# Editing a minibinder against a DUF1735 domain-containing protein

The target was a DUF1735 domain-containing protein from Chitinophagia.

Target sequence: MKNYKILLVALPFMLIACSKGGDSPAPVTPPVVIVPEADIAFKIEIPASTEIDYTKIYGAIGGSQAINVNITSALPKDGVTIDVKVNKDVDNTSVFTNNITSTTAASNAITISSLSPGVLSTATVVVTSKTKSANTSTKTFKIAAK

Starting binder sequence: MKKKLEKTLKELFKINGFSEEEYKKQKKVYLKAFEGGDKESQEDLIELLEDWIEEYKEKKKKQ

Predicted starting complex, target first:
Amino acid sequence: MKNYKILLVALPFMLIACSKGGDSPAPVTPPVVIVPEADIAFKIEIPASTEIDYTKIYGAIGGSQAINVNITSALPKDGVTIDVKVNKDVDNTSVFTNNITSTTAASNAITISSLSPGVLSTATVVVTSKTKSANTSTKTFKIAAK
Amino acid sequence: MKKKLEKTLKELFKINGFSEEEYKKQKKVYLKAFEGGDKESQEDLIELLEDWIEEYKEKKKKQ
């Protein structure tokens, strides 16, 4: 009964030392547990905490529209960028831009402005990880001022 | 529904003082968005434009 601890521990470690001949054993470090960064997911919400219908055209009173960009995935450790661009559908000319260069907040308020009455535009919202730039998510919706 | 959309757009763009050239351009992109939507989205677009026209008419009465 005294020897069961020694037998369980000793045998696996000696096999590693002999495998290649000529290589010094590296210092044993604890296993690094790598947790992959979550894929970015977000909702666009109009005030009242309601996700928009991305197939609908939104009418903005007074040429402006407050939105919330609500990140629903786990946030990247260095946070995200949020880029909002609104372009006219007729010719892709720019109406509005807003770039949040760094945020660690799940909820991010942005006010779209400079919309013209009756001019159909497309808002494009891009959320990108500052840790892994390939981790990005895009949503679009259509908007015009009333 | 397409005919109703075109009528509503024409009225709206007249109110906004769009030139015929600007109206033709905007009509094209609204029709594309309309035809790409489901029935509910199509009805919502027409309602949006009709509500806007009614708001403008109410403002004119109060002047």

All structures were computed, and each edit's effect came from comparing modelled interfaces rather than from measurement.

## 1. p.Lys10Glu

The edit p.Lys10Glu left the ranking essentially unchanged. Neither lysine nor glutamate at this position in the binder's first helix kept a consistent contact with the target, which probably explains why reversing the charge mattered so little. The starting design remained the parent.

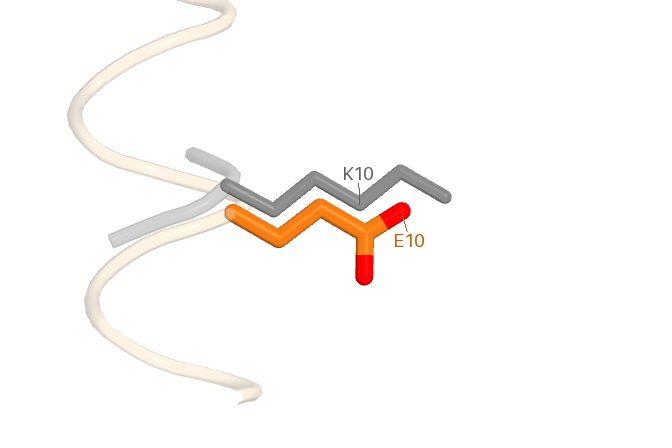
Close-up of p.Lys10Glu, with the old side chain gray and the new one orange; target residues, blue in these views, are too distant to appear here. Dashes in these pictures mark polar contacts in a single prediction; only those that persist from model to model count as bonds in the text.

## 2. p.Glu55Phe

The edit p.Glu55Phe was predicted to stabilize the complex. In the binder's third helix, Glu55 had formed a salt bridge with target Lys146, and phenylalanine rested against that lysine instead. Binder Tyr56 also gained contact with Lys146 and a hydrogen bond to its backbone, while binder Ser41 lost its hydrogen bond to target Thr55.

Lysine has a long hydrocarbon stem beneath its charge, and covering it may have been worth more than an exposed ion pair. This design became the parent.

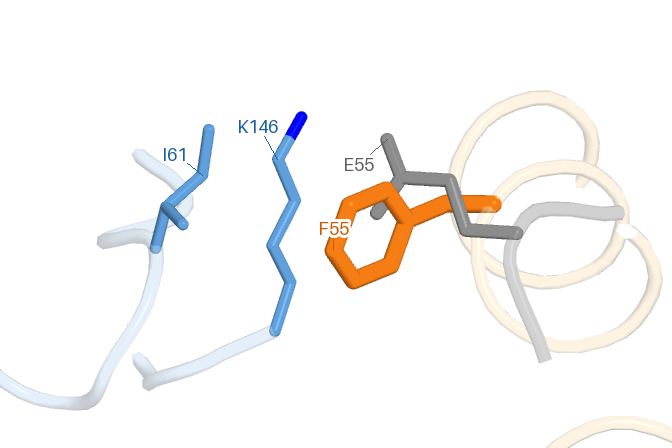
Close-up of p.Glu55Phe with target Ile61 and Lys146.

## 3. p.Gly37Leu

With p.Gly37Leu, the design ranked far lower. Gly37, in the loop between the binder's second and third helices, had no lasting target contact, and leucine only grazed target Thr55. These contacts do not explain the drop, though the loop may need a backbone shape that glycine adopts more easily. The edit was discarded.

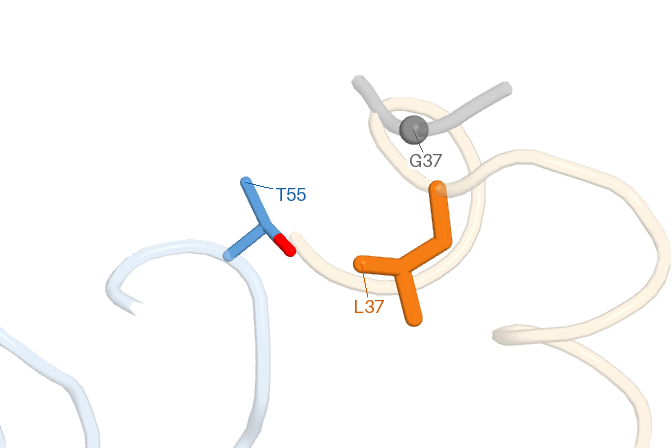
Close-up of p.Gly37Leu with target Thr55.

## 4. p.Phe13Gln

The edit p.Phe13Gln was expected to hurt considerably. From the binder's first helix, Phe13 had lain against target Gly118, a contact that glutamine did not maintain. Glycine leaves its backbone accessible to a flat ring, and a flexible polar side chain was probably a poor substitute. Phe13 stayed.

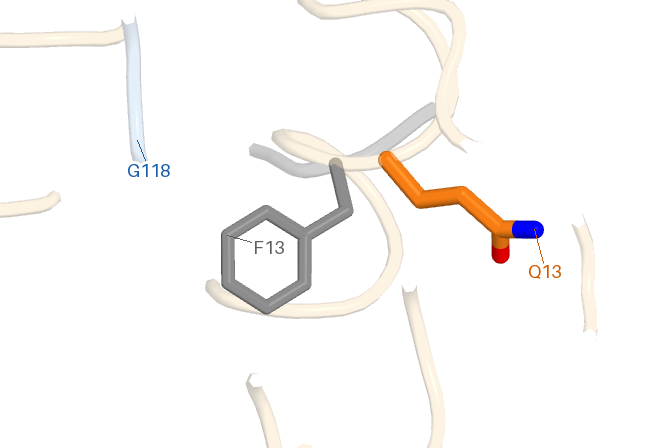
Close-up of p.Phe13Gln with target Gly118.

## 5. p.Val29Ser

The design carrying p.Val29Ser underperformed by a wide margin in silico. Val29, in the binder's second helix, had nestled against target Asp89, Val90 and Leu120, whereas serine reached only Leu120. A new salt bridge between binder Asp44 and target Lys56 did not compensate. The small polar side chain likely left a largely hydrophobic niche underfilled, and the parent was kept.

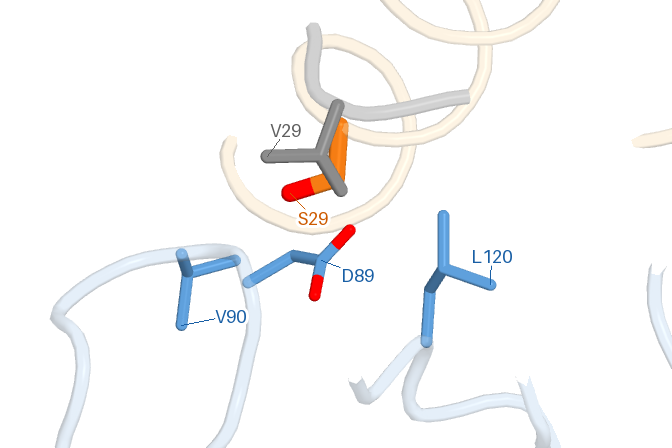
Close-up of p.Val29Ser with target Asp89, Val90 and Leu120.

## 6. p.Ser41Leu

The edit p.Ser41Leu was predicted to destabilize the complex severely. In the parent, Ser41 of the binder's third helix only brushed target Thr55. With leucine, the binder could not be placed reliably, so the contacts offer no explanation, although a lack of room is possible. Serine was retained.

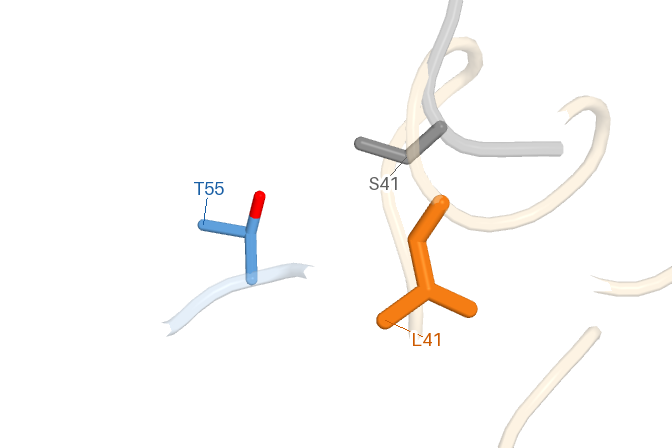
Close-up of p.Ser41Leu with target Thr55.

## 7. p.Val29Tyr

The p.Val29Tyr design ranked far below the parent. Valine's fit against target Asp89, Val90 and Leu120 gave way to an uncertain binding arrangement. Together with the serine result, this suggested that the second helix needs a compact nonpolar group here, with tyrosine probably too bulky. Val29 stayed.

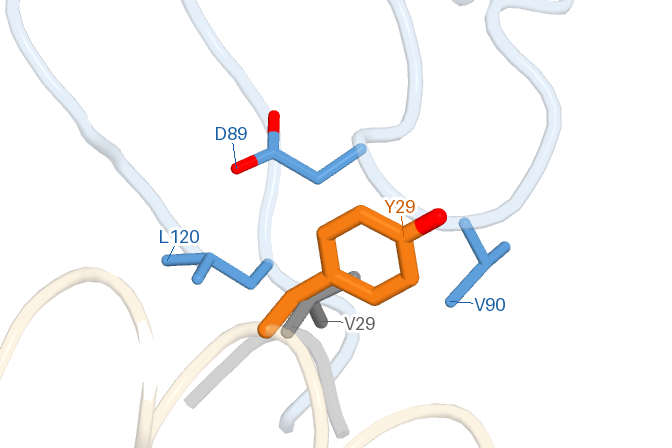
Close-up of p.Val29Tyr with target Asp89, Val90 and Leu120.

## 8. p.Tyr30Ala

A large penalty was predicted for p.Tyr30Ala. Tyr30, in the binder's second helix, had touched target Ile57 and Leu120 while hydrogen bonding to the backbone of target Gly118. The alanine variant had no dependable placement on the target, plausibly because a methyl group supplies neither the ring's surface nor its hydroxyl. The edit was dropped.

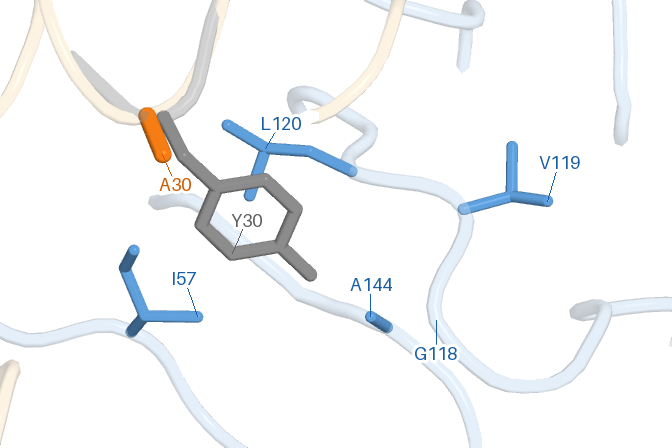
Close-up of p.Tyr30Ala, laid onto the parent's pose, with target Ile57, Gly118, Val119, Leu120 and Ala144.

## 9. p.Trp52Tyr

The edit p.Trp52Tyr caused the design to underperform sharply in silico. Trp52, in the binder's third helix, had covered target Ala144 and Lys146, but with tyrosine the modelled arrangement was unreliable. Being aromatic was apparently not enough, and tryptophan's broader double ring may be needed to span this strand. The parent stood.

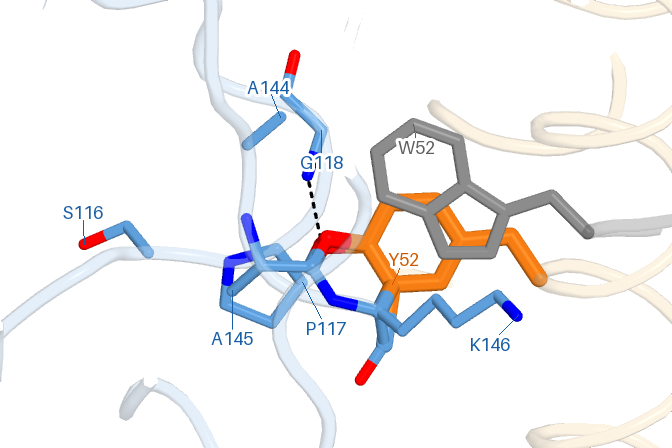
Close-up of p.Trp52Tyr with target Ser116, Pro117, Gly118, Ala144, Ala145 and Lys146.

## 10. p.Asn16Lys

With p.Asn16Lys, the design ranked lower. Asn16, in the binder's first helix, had only skimmed target Pro117 and Gly118, while lysine settled against Pro117. Closer contact alone was therefore insufficient, perhaps because it brought a charge beside a nonpolar ring. The edit was not carried forward.

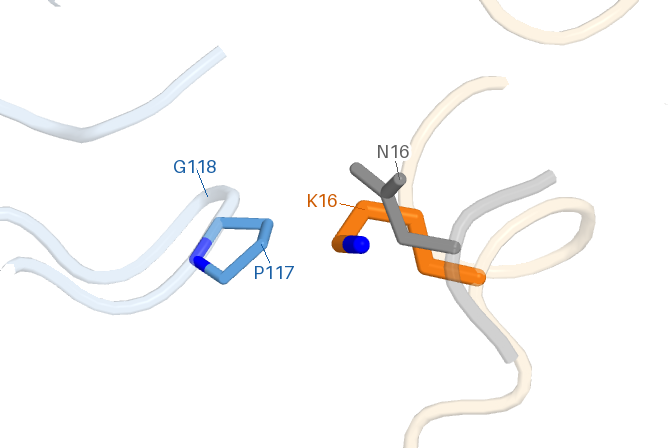
Close-up of p.Asn16Lys with target Pro117 and Gly118.

## 11. p.Phe13Tyr

The edit p.Phe13Tyr was predicted to destabilize the complex substantially. Where phenylalanine had lain against target Gly118, tyrosine formed a hydrogen bond to its backbone. Binder Phe18 gained contact with target Pro117, and binder Lys25 lost contact with target Val90.

As with glutamine, a polar group seemed unwelcome here. The hydroxyl may have shifted the fit at a cost its hydrogen bond could not repay. Phe13 was kept.

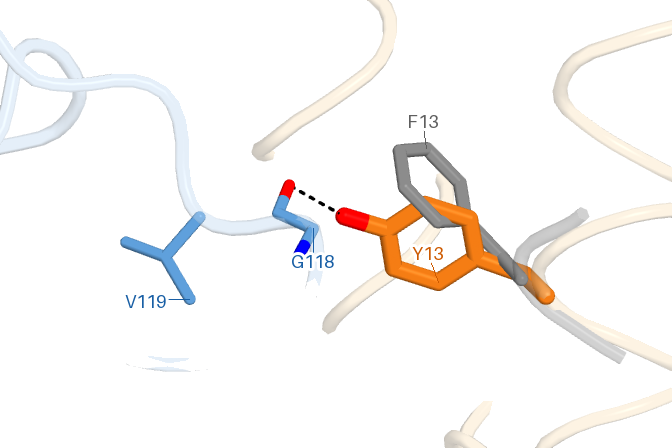
Close-up of p.Phe13Tyr with target Gly118 and Val119.

## 12. p.Phe55Met

The p.Phe55Met design underperformed the parent in silico. Methionine, like phenylalanine, leaned on target Lys146. Binder Ser41 regained its hydrogen bond to target Thr55, and binder Asp44 touched target Lys56. These contacts do not account for the decline, though a flexible chain may have covered the lysine less well in this parent. Phe55 remained.

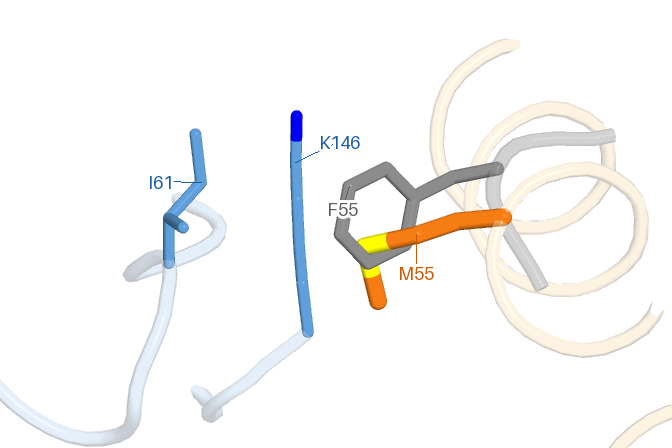
Close-up of p.Phe55Met with target Ile61 and Lys146.

## 13. p.Ala33Phe

The edit p.Ala33Phe was expected to help. Ala33, in the binder's second helix, had reached only target Lys142. Phenylalanine kept that contact and extended to target Lys56 and Ile57, while binder Trp52 also met Ile57. The ring probably filled spare room among the isoleucine and the lysine stems. This design became the parent.

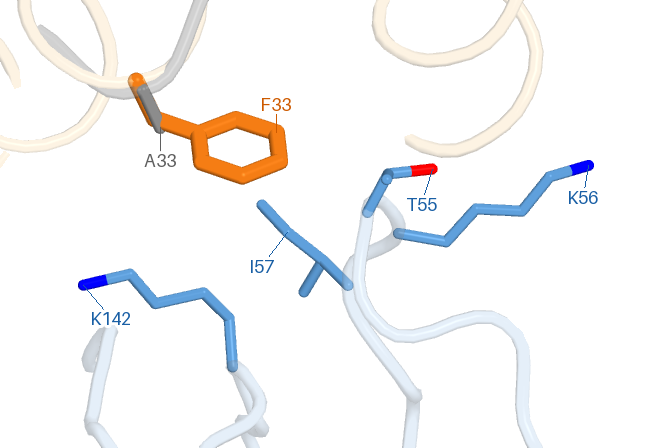
Close-up of p.Ala33Phe with target Thr55, Lys56, Ile57 and Lys142.

## 14. p.Leu48Phe

The design with p.Leu48Phe ranked much lower. Leu48, in the binder's third helix, had rested on target Ile57, and phenylalanine additionally reached target Gly59 and Lys146. However, binder Trp52 lost contact with target Ile57 and Gly59 and met target Gly118, against which binder Tyr30 no longer lay. Binder Phe18 and Leu45 gained contact with Gly118 and Ile57, respectively.

The ring seems to have won its extra surface by displacing well-seated neighbours. Leu48 stayed.

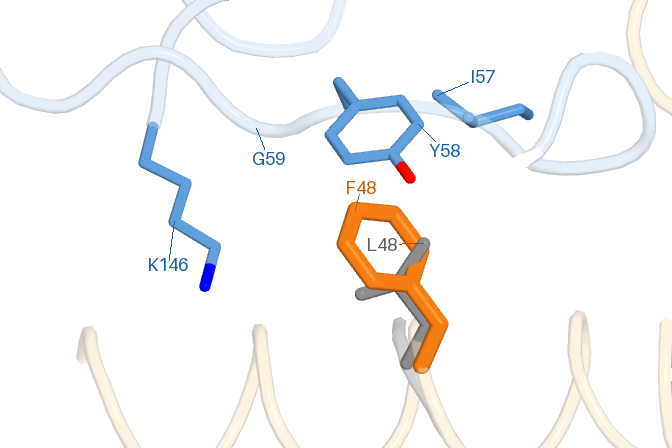
Close-up of p.Leu48Phe with target Ile57, Tyr58, Gly59 and Lys146.

## 15. p.Asn16Leu

With p.Asn16Leu, the design outperformed the parent in silico. Leucine replaced asparagine's glancing contact with target Pro117 and Gly118 with a firmer one against Pro117. Binder Phe33 also reached target Thr55, and binder Leu45 met target Ile57. Lysine had contacted the same proline in an earlier parent, so leucine's advantage probably lay in being nonpolar. This design became the parent.

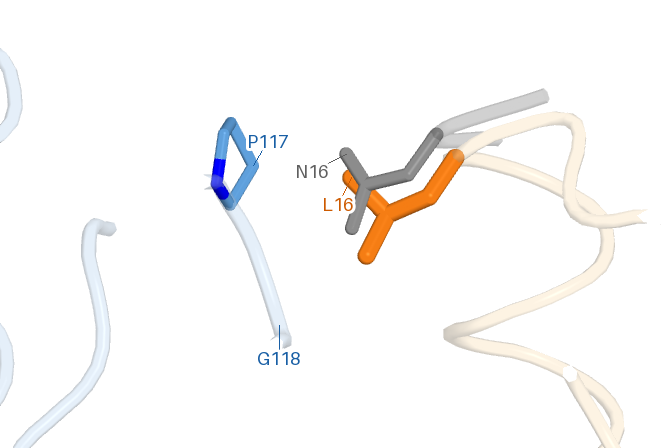
Close-up of p.Asn16Leu with target Pro117 and Gly118.

## 16. p.Phe55Met

In this parent, p.Phe55Met was predicted to be roughly neutral. Both side chains lay along target Lys146. The same edit had ranked lower before binder Phe33 and Leu16 were present, so those additions may have made the ring less important, although the contacts do not establish this. The parent was retained.

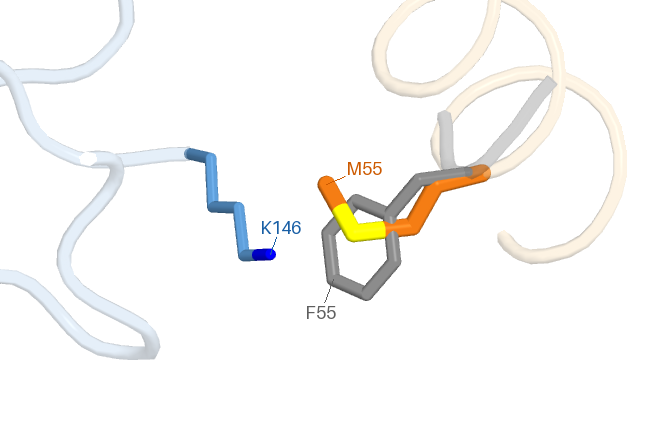
Close-up of p.Phe55Met with target Lys146.

## The best design

The best design carried p.Asn16Leu+p.Ala33Phe+p.Glu55Phe. It ranked far higher than the starting binder, and its interface was predicted with confidence.

Final binder sequence: MKKKLEKTLKELFKILGFSEEEYKKQKKVYLKFFEGGDKESQEDLIELLEDWIEFYKEKKKKQ

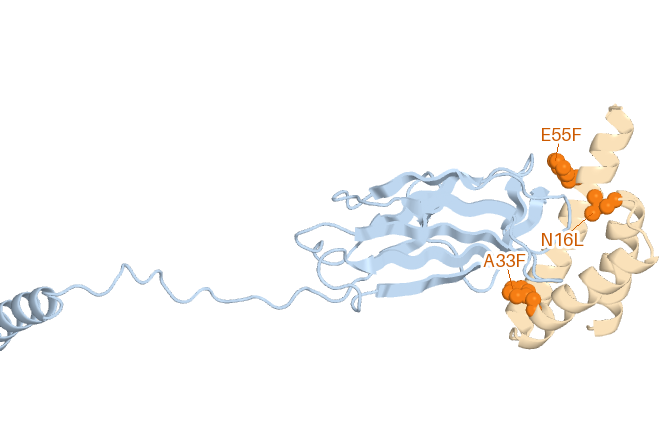
The whole final complex, with the target pale blue, the binder pale orange and the side chains that differ from the start as orange spheres.

## What the predictions favor

The predictions favored nonpolar side chains sized to each site. Around target Pro117 and Gly118, these were binder Leu16 and Phe13. Binder Val29 suited the niche at target Asp89, Val90 and Leu120, while binder Tyr30 bridged target Ile57 and Leu120 and hydrogen bonded to the Gly118 backbone. Binder Leu48 and Phe33 met target Ile57, with Phe33 extending to target Lys56 and Lys142. Target Lys146 was well served by binder Trp52, Tyr56 and Phe55, with methionine a comparable option at position 55 only in the final background.

The predictions argued against polar groups at binder position 13, lysine at 16, smaller side chains at 30 and 52, and serine or tyrosine at 29. Added bulk was favored at 33 but disfavored at 37, 41 and 48, so a new contact was worth keeping only when the rest of the binder appeared to accommodate it.